# Minibinder mutants against Cmr5

The target is the CRISPR type III-B/RAMP module-associated protein Cmr5.

Target sequence: MNLDLEAARTSQEIMKNTMGKQSKSVENLVTKTLGVLQENGIYACMLFLCSRSNTEKEIAKIIRSELLKMTDFVEKISLNSDNSKEIPDKEILEFLTNNICNDIDMLFFTKQLWEQTLIYTRYGAKARED

Starting binder sequence: NPYAGMNEEEKIAMYAELMRQKERERNVVFADFDKKLAKEKSGKGSEDLFFDMLRKAVAVNEKYAKKVKLLYS

Modelled complex:
Amino acid sequence: MNLDLEAARTSQEIMKNTMGKQSKSVENLVTKTLGVLQENGIYACMLFLCSRSNTEKEIAKIIRSELLKMTDFVEKISLNSDNSKEIPDKEILEFLTNNICNDIDMLFFTKQLWEQTLIYTRYGAKARED
Amino acid sequence: NPYAGMNEEEKIAMYAELMRQKERERNVVFADFDKKLAKEKSGKGSEDLFFDMLRKAVAVNEKYAKKVKLLYS
């Protein structure tokens, strides 16, 4: 698996899926998210994204959805055919605890992958014109 | 193999040096992007700059991944 190619591709998906949001708002939230990830780790990062409100809420949903796709979250959750409902924040955080934060190699790998994705996305938002 | 004959201590030091070199090269890519973006006036041109930056940053990482693979081969 090419970690940096995956991060680059995911950054392009975040930029695509945030079309219609102000580019400065995307850049600001991505910058905050990267800071939380770097200082406090992947659990705190996801908690931060789940706790955004108002104008940041929809951007945060897109970011966390794309970051989770880089894990086996979608596979493990989508095996339930009733997944048309919005997935509760609690299930997202329990997934991290049970599948990633309990494994030092997976924790390190996930942090590196998410960090590179957010770095690339910040540049993408910086480049994008509204 | 330019790393043949290195002992474990030498390999650890070389790995650290390769990672510093990678970061310097990536920072050049990002700085070049920032410079070009400051001059760019069109949305299409800015999007092309972003894609070009991604391609170059990924290429730097691939270059150093190959060197690390050779170091520990």

All structures and outcomes here are computed predictions, untested by experiment.

## p.Phe33Ile

Phe33, in the binder's first helix, rests against target Tyr123 and Ala127. Applied to this binder, p.Phe33Ile is predicted to be highly detrimental to binding. No reliable complex emerges, but a branched isoleucine plausibly cannot cover the surface that a flat ring does. The starting design remains the running best.

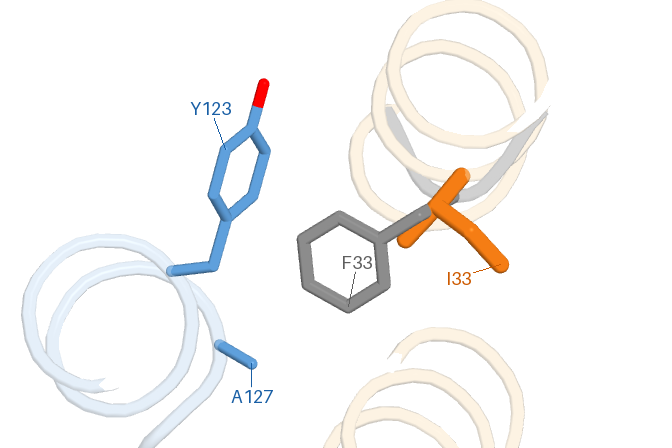
p.Phe33Ile is shown with the old side chain in gray, the new one in orange, and target Tyr123 and Ala127 in blue. The close-ups each come from a single predicted structure, whose polar contacts are dashed; some don't hold up in repeat predictions, and the text doesn't count them.

## p.Asn61Leu

Asn61, in the binder's second helix, touches and hydrogen-bonds to target Asp4. For binding to the target, p.Asn61Leu is computed to be very harmful and is discarded. The mutant's placement is uncertain. Leucine cannot supply that hydrogen bond, and its nonpolar bulk probably sits poorly beside a carboxylate.

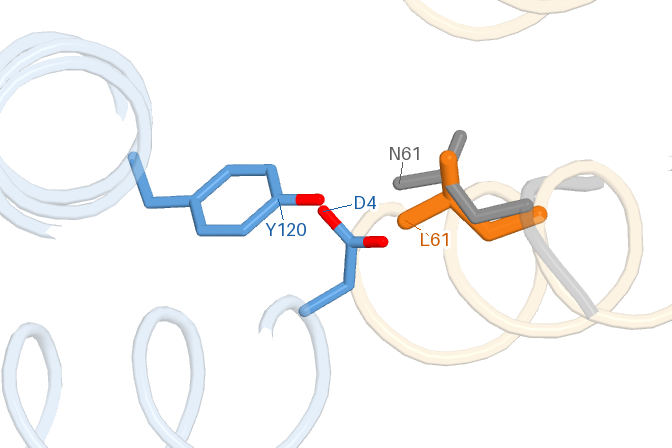
p.Asn61Leu is overlaid on the earlier pose beside target Asp4 and Tyr120.

## p.Phe30Val and p.Phe51Gly

Binder Phe30, in the first helix, lies against target Tyr120 and Tyr123, while binder Phe51, in the second, grazes target Gln12. Relative to the running best, the mutant with valine and glycine here is expected to bind worse and is dropped. Its contacts are unresolved. Lost aromatic packing, a helix loosened by glycine, or both could be responsible.

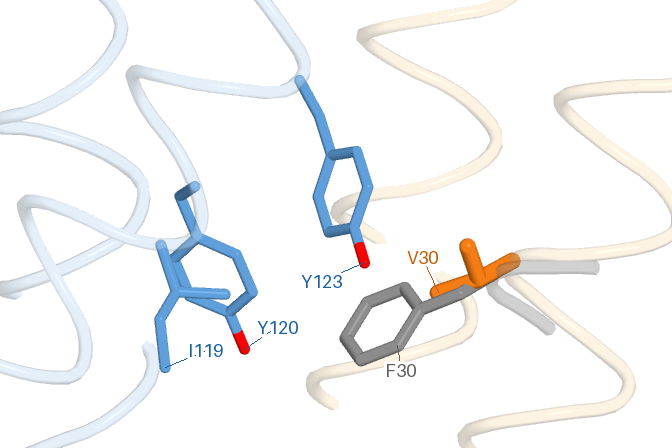
p.Phe30Val appears with target Ile119, Tyr120 and Tyr123.

## p.Gly43Tyr

Gly43, early in the binder's second helix, only brushes target Glu129. The p.Gly43Tyr mutant is predicted to bind more loosely than the running best and is set aside. It has no dependable bound arrangement, so contacts cannot explain the loss.

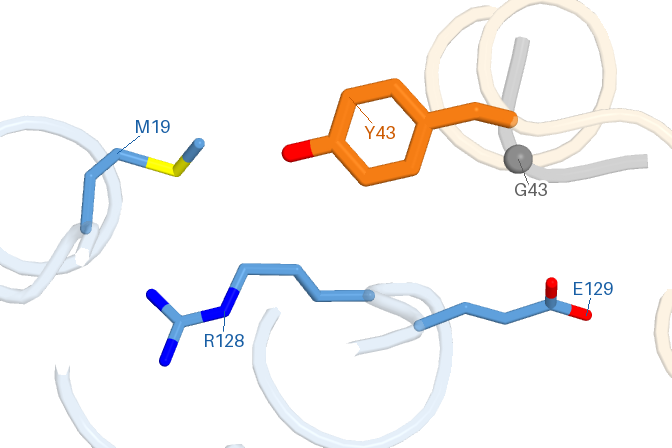
p.Gly43Tyr appears with target Met19, Arg128 and Glu129.

## p.Phe30Ser, p.Asp34Pro, p.Ser46Gln and p.Met53Ser

Binder Phe30 contacts target Tyr120 and Tyr123, and binder Asp34 forms a salt bridge with target Lys126. On the binder's second helix, Ser46 meets target Ala127 and Met53 meets target Tyr123. Applied together, the four mutations are predicted to be strongly detrimental, and none is kept. No trustworthy complex results. The likely costs include lost packing, a lost charge pair and a helix disrupted by proline, but they cannot be separated.

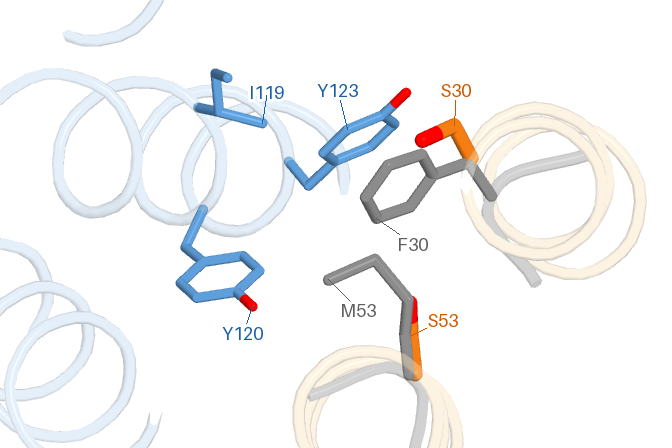
p.Phe30Ser and p.Met53Ser are overlaid on the earlier pose with target Ile119, Tyr120 and Tyr123.

## p.Met53Leu

Binder Met53 leans on target Tyr123. For binding to the target, p.Met53Leu is modelled as beneficial, and this mutant becomes the running best. Leucine keeps the same contact. Binder Phe50 gains target Gln12 and Met15, while binder Leu37 loses target Ala127. The less flexible leucine may help the neighboring Phe50 ring settle against the target.

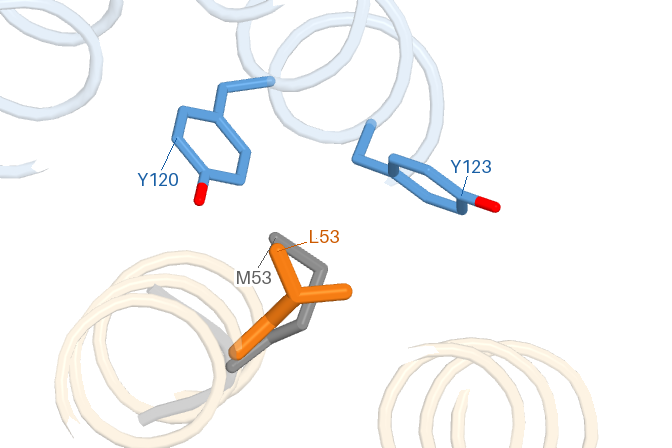
p.Met53Leu appears with target Tyr120 and Tyr123.

## p.Phe30Thr

Binder Phe30 spans target Tyr120 and Tyr123. Relative to the running best, p.Phe30Thr is expected to bind far worse and is rejected. Threonine reaches only Tyr123, and the salt bridge from binder Asp34 to target Lys126 disappears. A large ring seems necessary to bridge both tyrosines, which also fits the combined mutants carrying valine or serine here.

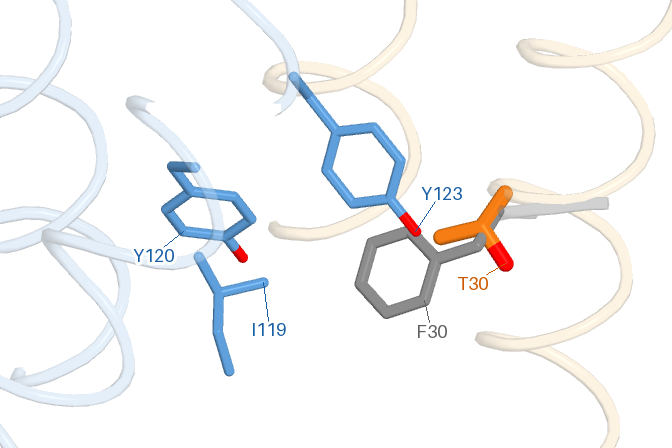
p.Phe30Thr appears with target Ile119, Tyr120 and Tyr123.

## p.Arg26Asn, p.Leu54Gln, p.Val58Thr and p.Glu62His

Arg26, in the binder's first helix, hydrogen-bonds to target Gln116 and Tyr120. In its second helix, Leu54 lies against target Ala8, Gln12 and Tyr120; Val58 skims target Asp4, Ala8 and Tyr120; and Glu62 hydrogen-bonds to target Asn2. The quadruple mutant is predicted to bind much more loosely than the running best and is discarded. Its binding mode is unclear. Shortening residue 26 while making a nonpolar face more polar could weaken several contacts at once.

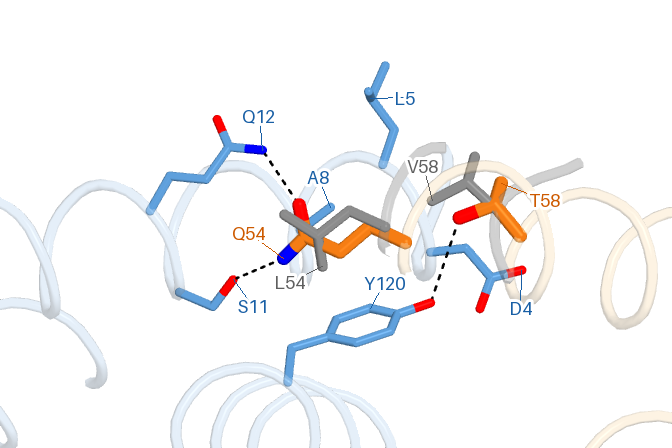
p.Leu54Gln and p.Val58Thr appear with target Asp4, Ala8, Gln12 and Tyr120.

## p.Asn61Ser

Binder Asn61 sits against target Asp4 and hydrogen-bonds to it. Applied to this binder, p.Asn61Ser is predicted to be beneficial, and it joins Leu53 in the running best. Serine keeps both interactions, so the contacts alone do not explain the gain. Alongside the leucine result, this suggests that a small, polar side chain suits the space beside Asp4.

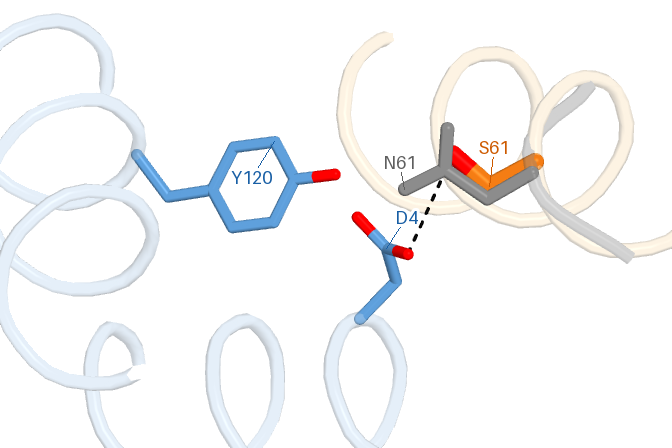
p.Asn61Ser appears with target Asp4 and Tyr120.

## p.Phe50Met

Phe50, in the binder's second helix, nestles among target Ser11, Gln12, Met15, Tyr120, Tyr123 and Gly124. For binding to the target, p.Phe50Met is computed to be severely harmful and is not retained. The mutant cannot be placed reliably. Although hydrophobic, methionine is probably too slender and flexible to fill this broad site.

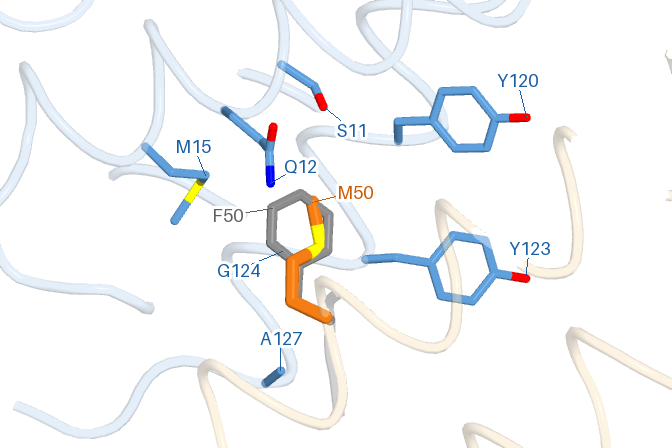
p.Phe50Met appears with target Ser11, Gln12, Met15, Tyr120, Tyr123 and Gly124.

## p.Leu54Glu

Binder Leu54 contacts target Ala8, Gln12 and Tyr120. Relative to the running best, p.Leu54Glu is expected to bind about the same, so leucine stays. Glutamate still touches Ala8 and Tyr120 and adds hydrogen bonds to target Ser11 and Gln12. However, binder Phe50 loses its packing against target Ser11, Gln12 and Tyr120. The new polar bonds and the lost packing may roughly cancel.

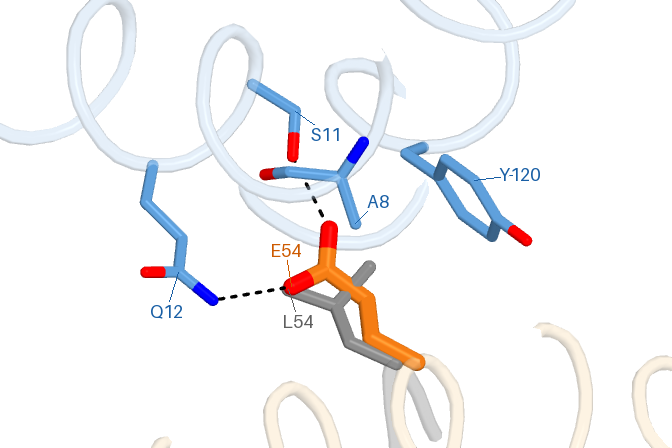
p.Leu54Glu appears with target Ala8, Ser11, Gln12 and Tyr120.

## p.Arg26Asn, p.Phe30Glu, p.Glu47Arg and p.Leu53Gln

Binder Arg26 now forms a salt bridge with target Asp4, besides hydrogen bonds to target Gln116 and Tyr120. Binder Phe30 touches target Tyr120 and Tyr123, binder Leu53 touches the latter, and Glu47, in the binder's second helix, has no steady partner. With all four mutations, predicted binding is far looser, and the running best stands. No clear bound structure emerges. Placing charged and polar groups against the target's tyrosine rings is one plausible cost.

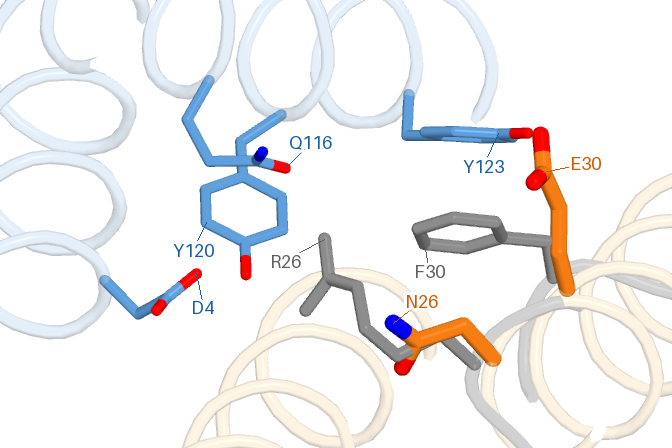
p.Arg26Asn and p.Phe30Glu are overlaid on the earlier pose with target Asp4, Gln116, Tyr120 and Tyr123.

## p.Phe33Tyr

Binder Phe33 covers target Tyr123 and Ala127. Applied to this binder, p.Phe33Tyr is predicted to be detrimental and is dropped. Tyrosine still lies against Tyr123 and hydrogen-bonds to its backbone, but leaves Ala127. Binder Leu37 picks up that alanine, while binder Phe50 loses target Ser11. Accommodating the hydroxyl may displace the ring, costing more than the hydrogen bond returns.

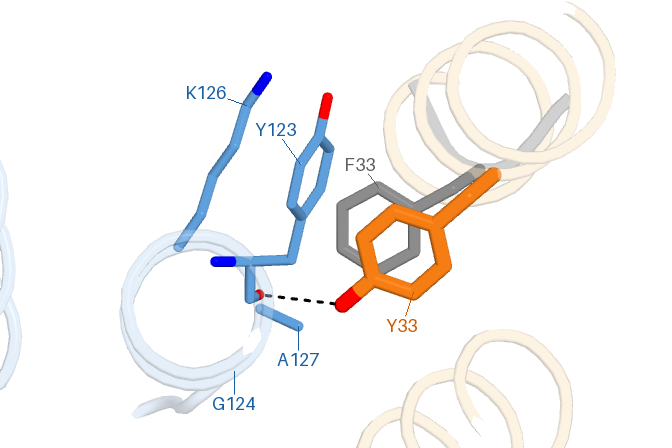
p.Phe33Tyr appears with target Tyr123, Gly124, Lys126 and Ala127.

## p.Ser46Arg and p.Phe50Trp

Binder Ser46 now scarcely reaches target Ala127, while binder Phe50 occupies the site lined by target Ser11, Gln12, Met15, Tyr120, Tyr123 and Gly124. For binding to the target, p.Ser46Arg with p.Phe50Trp is modelled as highly beneficial, and both enter the running best.

Arg46 hydrogen-bonds to the backbone of target Lys126 and Ala127, lies along target Ala127 and Glu129, and forms a salt bridge with Glu129. Trp50 fills much the same site as before, trading packing against Tyr120 for a hydrogen bond to its backbone. Binder Leu37 also regains target Ala127. Arginine's reach and tryptophan's larger ring, with its NH donor, may both contribute, but neither is tested alone.

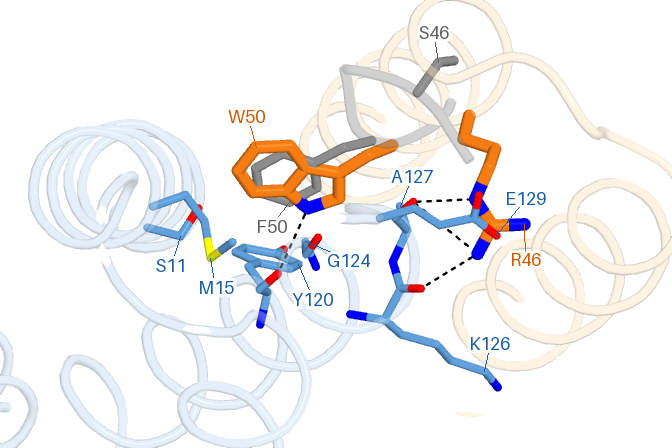
p.Ser46Arg and p.Phe50Trp appear with target Ser11, Met15, Tyr120, Lys126, Ala127 and Glu129.

## p.Arg46Ser and p.Leu54Val

Binder Arg46 engages target Lys126, Ala127 and Glu129, and binder Leu54 touches target Ala8, Gln12 and Tyr120. Relative to the running best, the mutant with serine and valine here is expected to bind far worse and is rejected. Serine retains only packing against Ala127, and valine no longer reaches Gln12. Binder Phe51 and Val58 also lose target Gln12 and Leu5, respectively. Either shortened side chain could account for much of the loss.

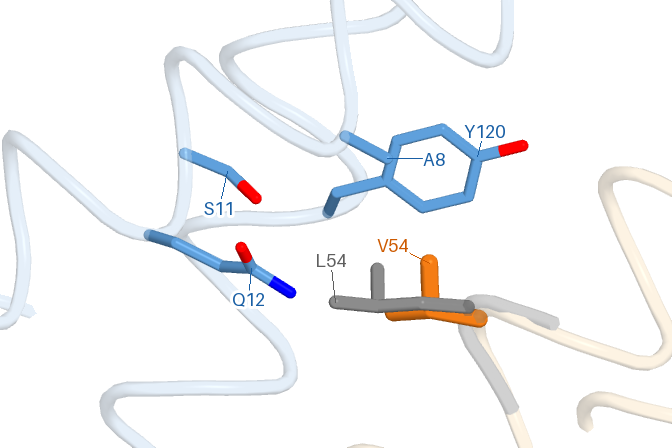
p.Leu54Val appears with target Ala8, Ser11, Gln12 and Tyr120.

## p.Arg26Gln, p.Glu47Met, p.Leu53Met and p.Ser61Gly

Binder Arg26 pairs with the charge of target Asp4 and hydrogen-bonds to target Gln116 and Tyr120. Binder Glu47 lacks a stable contact, binder Leu53 touches target Tyr123, and binder Ser61 hydrogen-bonds to target Asp4. With these four mutations, the binder is predicted to hold more tightly than the running best and replaces it.

Gln26 hydrogen-bonds to arginine's former partners, while binder Lys22 takes over the salt bridge to target Asp4. Met47 reaches target Ala127 and Arg128, Met53 keeps target Tyr123, and Gly61 only grazes target Asn2 and Asp4. Binder Phe30 gains packing against target Ile119 and Tyr120. The added contacts may outweigh the lost serine bond, but no single mutation can be credited. Indeed, leucine is preferred to methionine at position 53 in the earlier, isolated comparison.

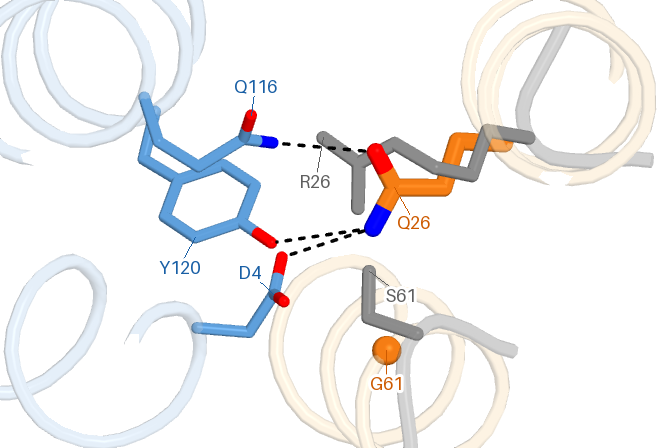
p.Arg26Gln and p.Ser61Gly appear with target Asp4, Gln116 and Tyr120.

## What Cmr5 wants from a binder

The best design overall carries p.Arg26Gln, p.Ser46Arg, p.Glu47Met, p.Phe50Trp and p.Asn61Gly. It has a confidently modelled interface and is predicted to bind far better than the start.

Final binder sequence: NPYAGMNEEEKIAMYAELMRQKEREQNVVFADFDKKLAKEKSGKGRMDLWFDMLRKAVAVGEKYAKKVKLLYS

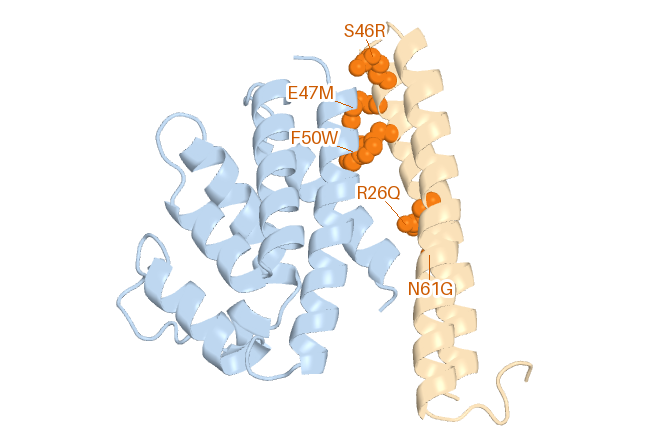
The whole final complex shows the target in pale blue, the binder in pale orange, and side chains that differ from the start as orange spheres.

The predictions favor aromatic side chains at binder positions 30, 33 and 50, gathered around target Tyr120 and Tyr123. Phenylalanine fares best among the residues tried at 30 and 33. Tryptophan at 50 is favored together with arginine at 46, which reaches target Glu129 and the nearby backbone.

Around this core, the predictions favor leucine or methionine at binder position 53 and accept leucine or glutamate at 54. Near target Asp4, they favor a small residue at binder position 61: serine on its own, or glycine in a combination that includes glutamine at 26 and methionine at 47.

By the same predictions, the changes to avoid are replacing the core rings with smaller, nonaromatic side chains, introducing tyrosine at binder position 33 or 43, and placing a bulky nonpolar residue such as leucine at 61.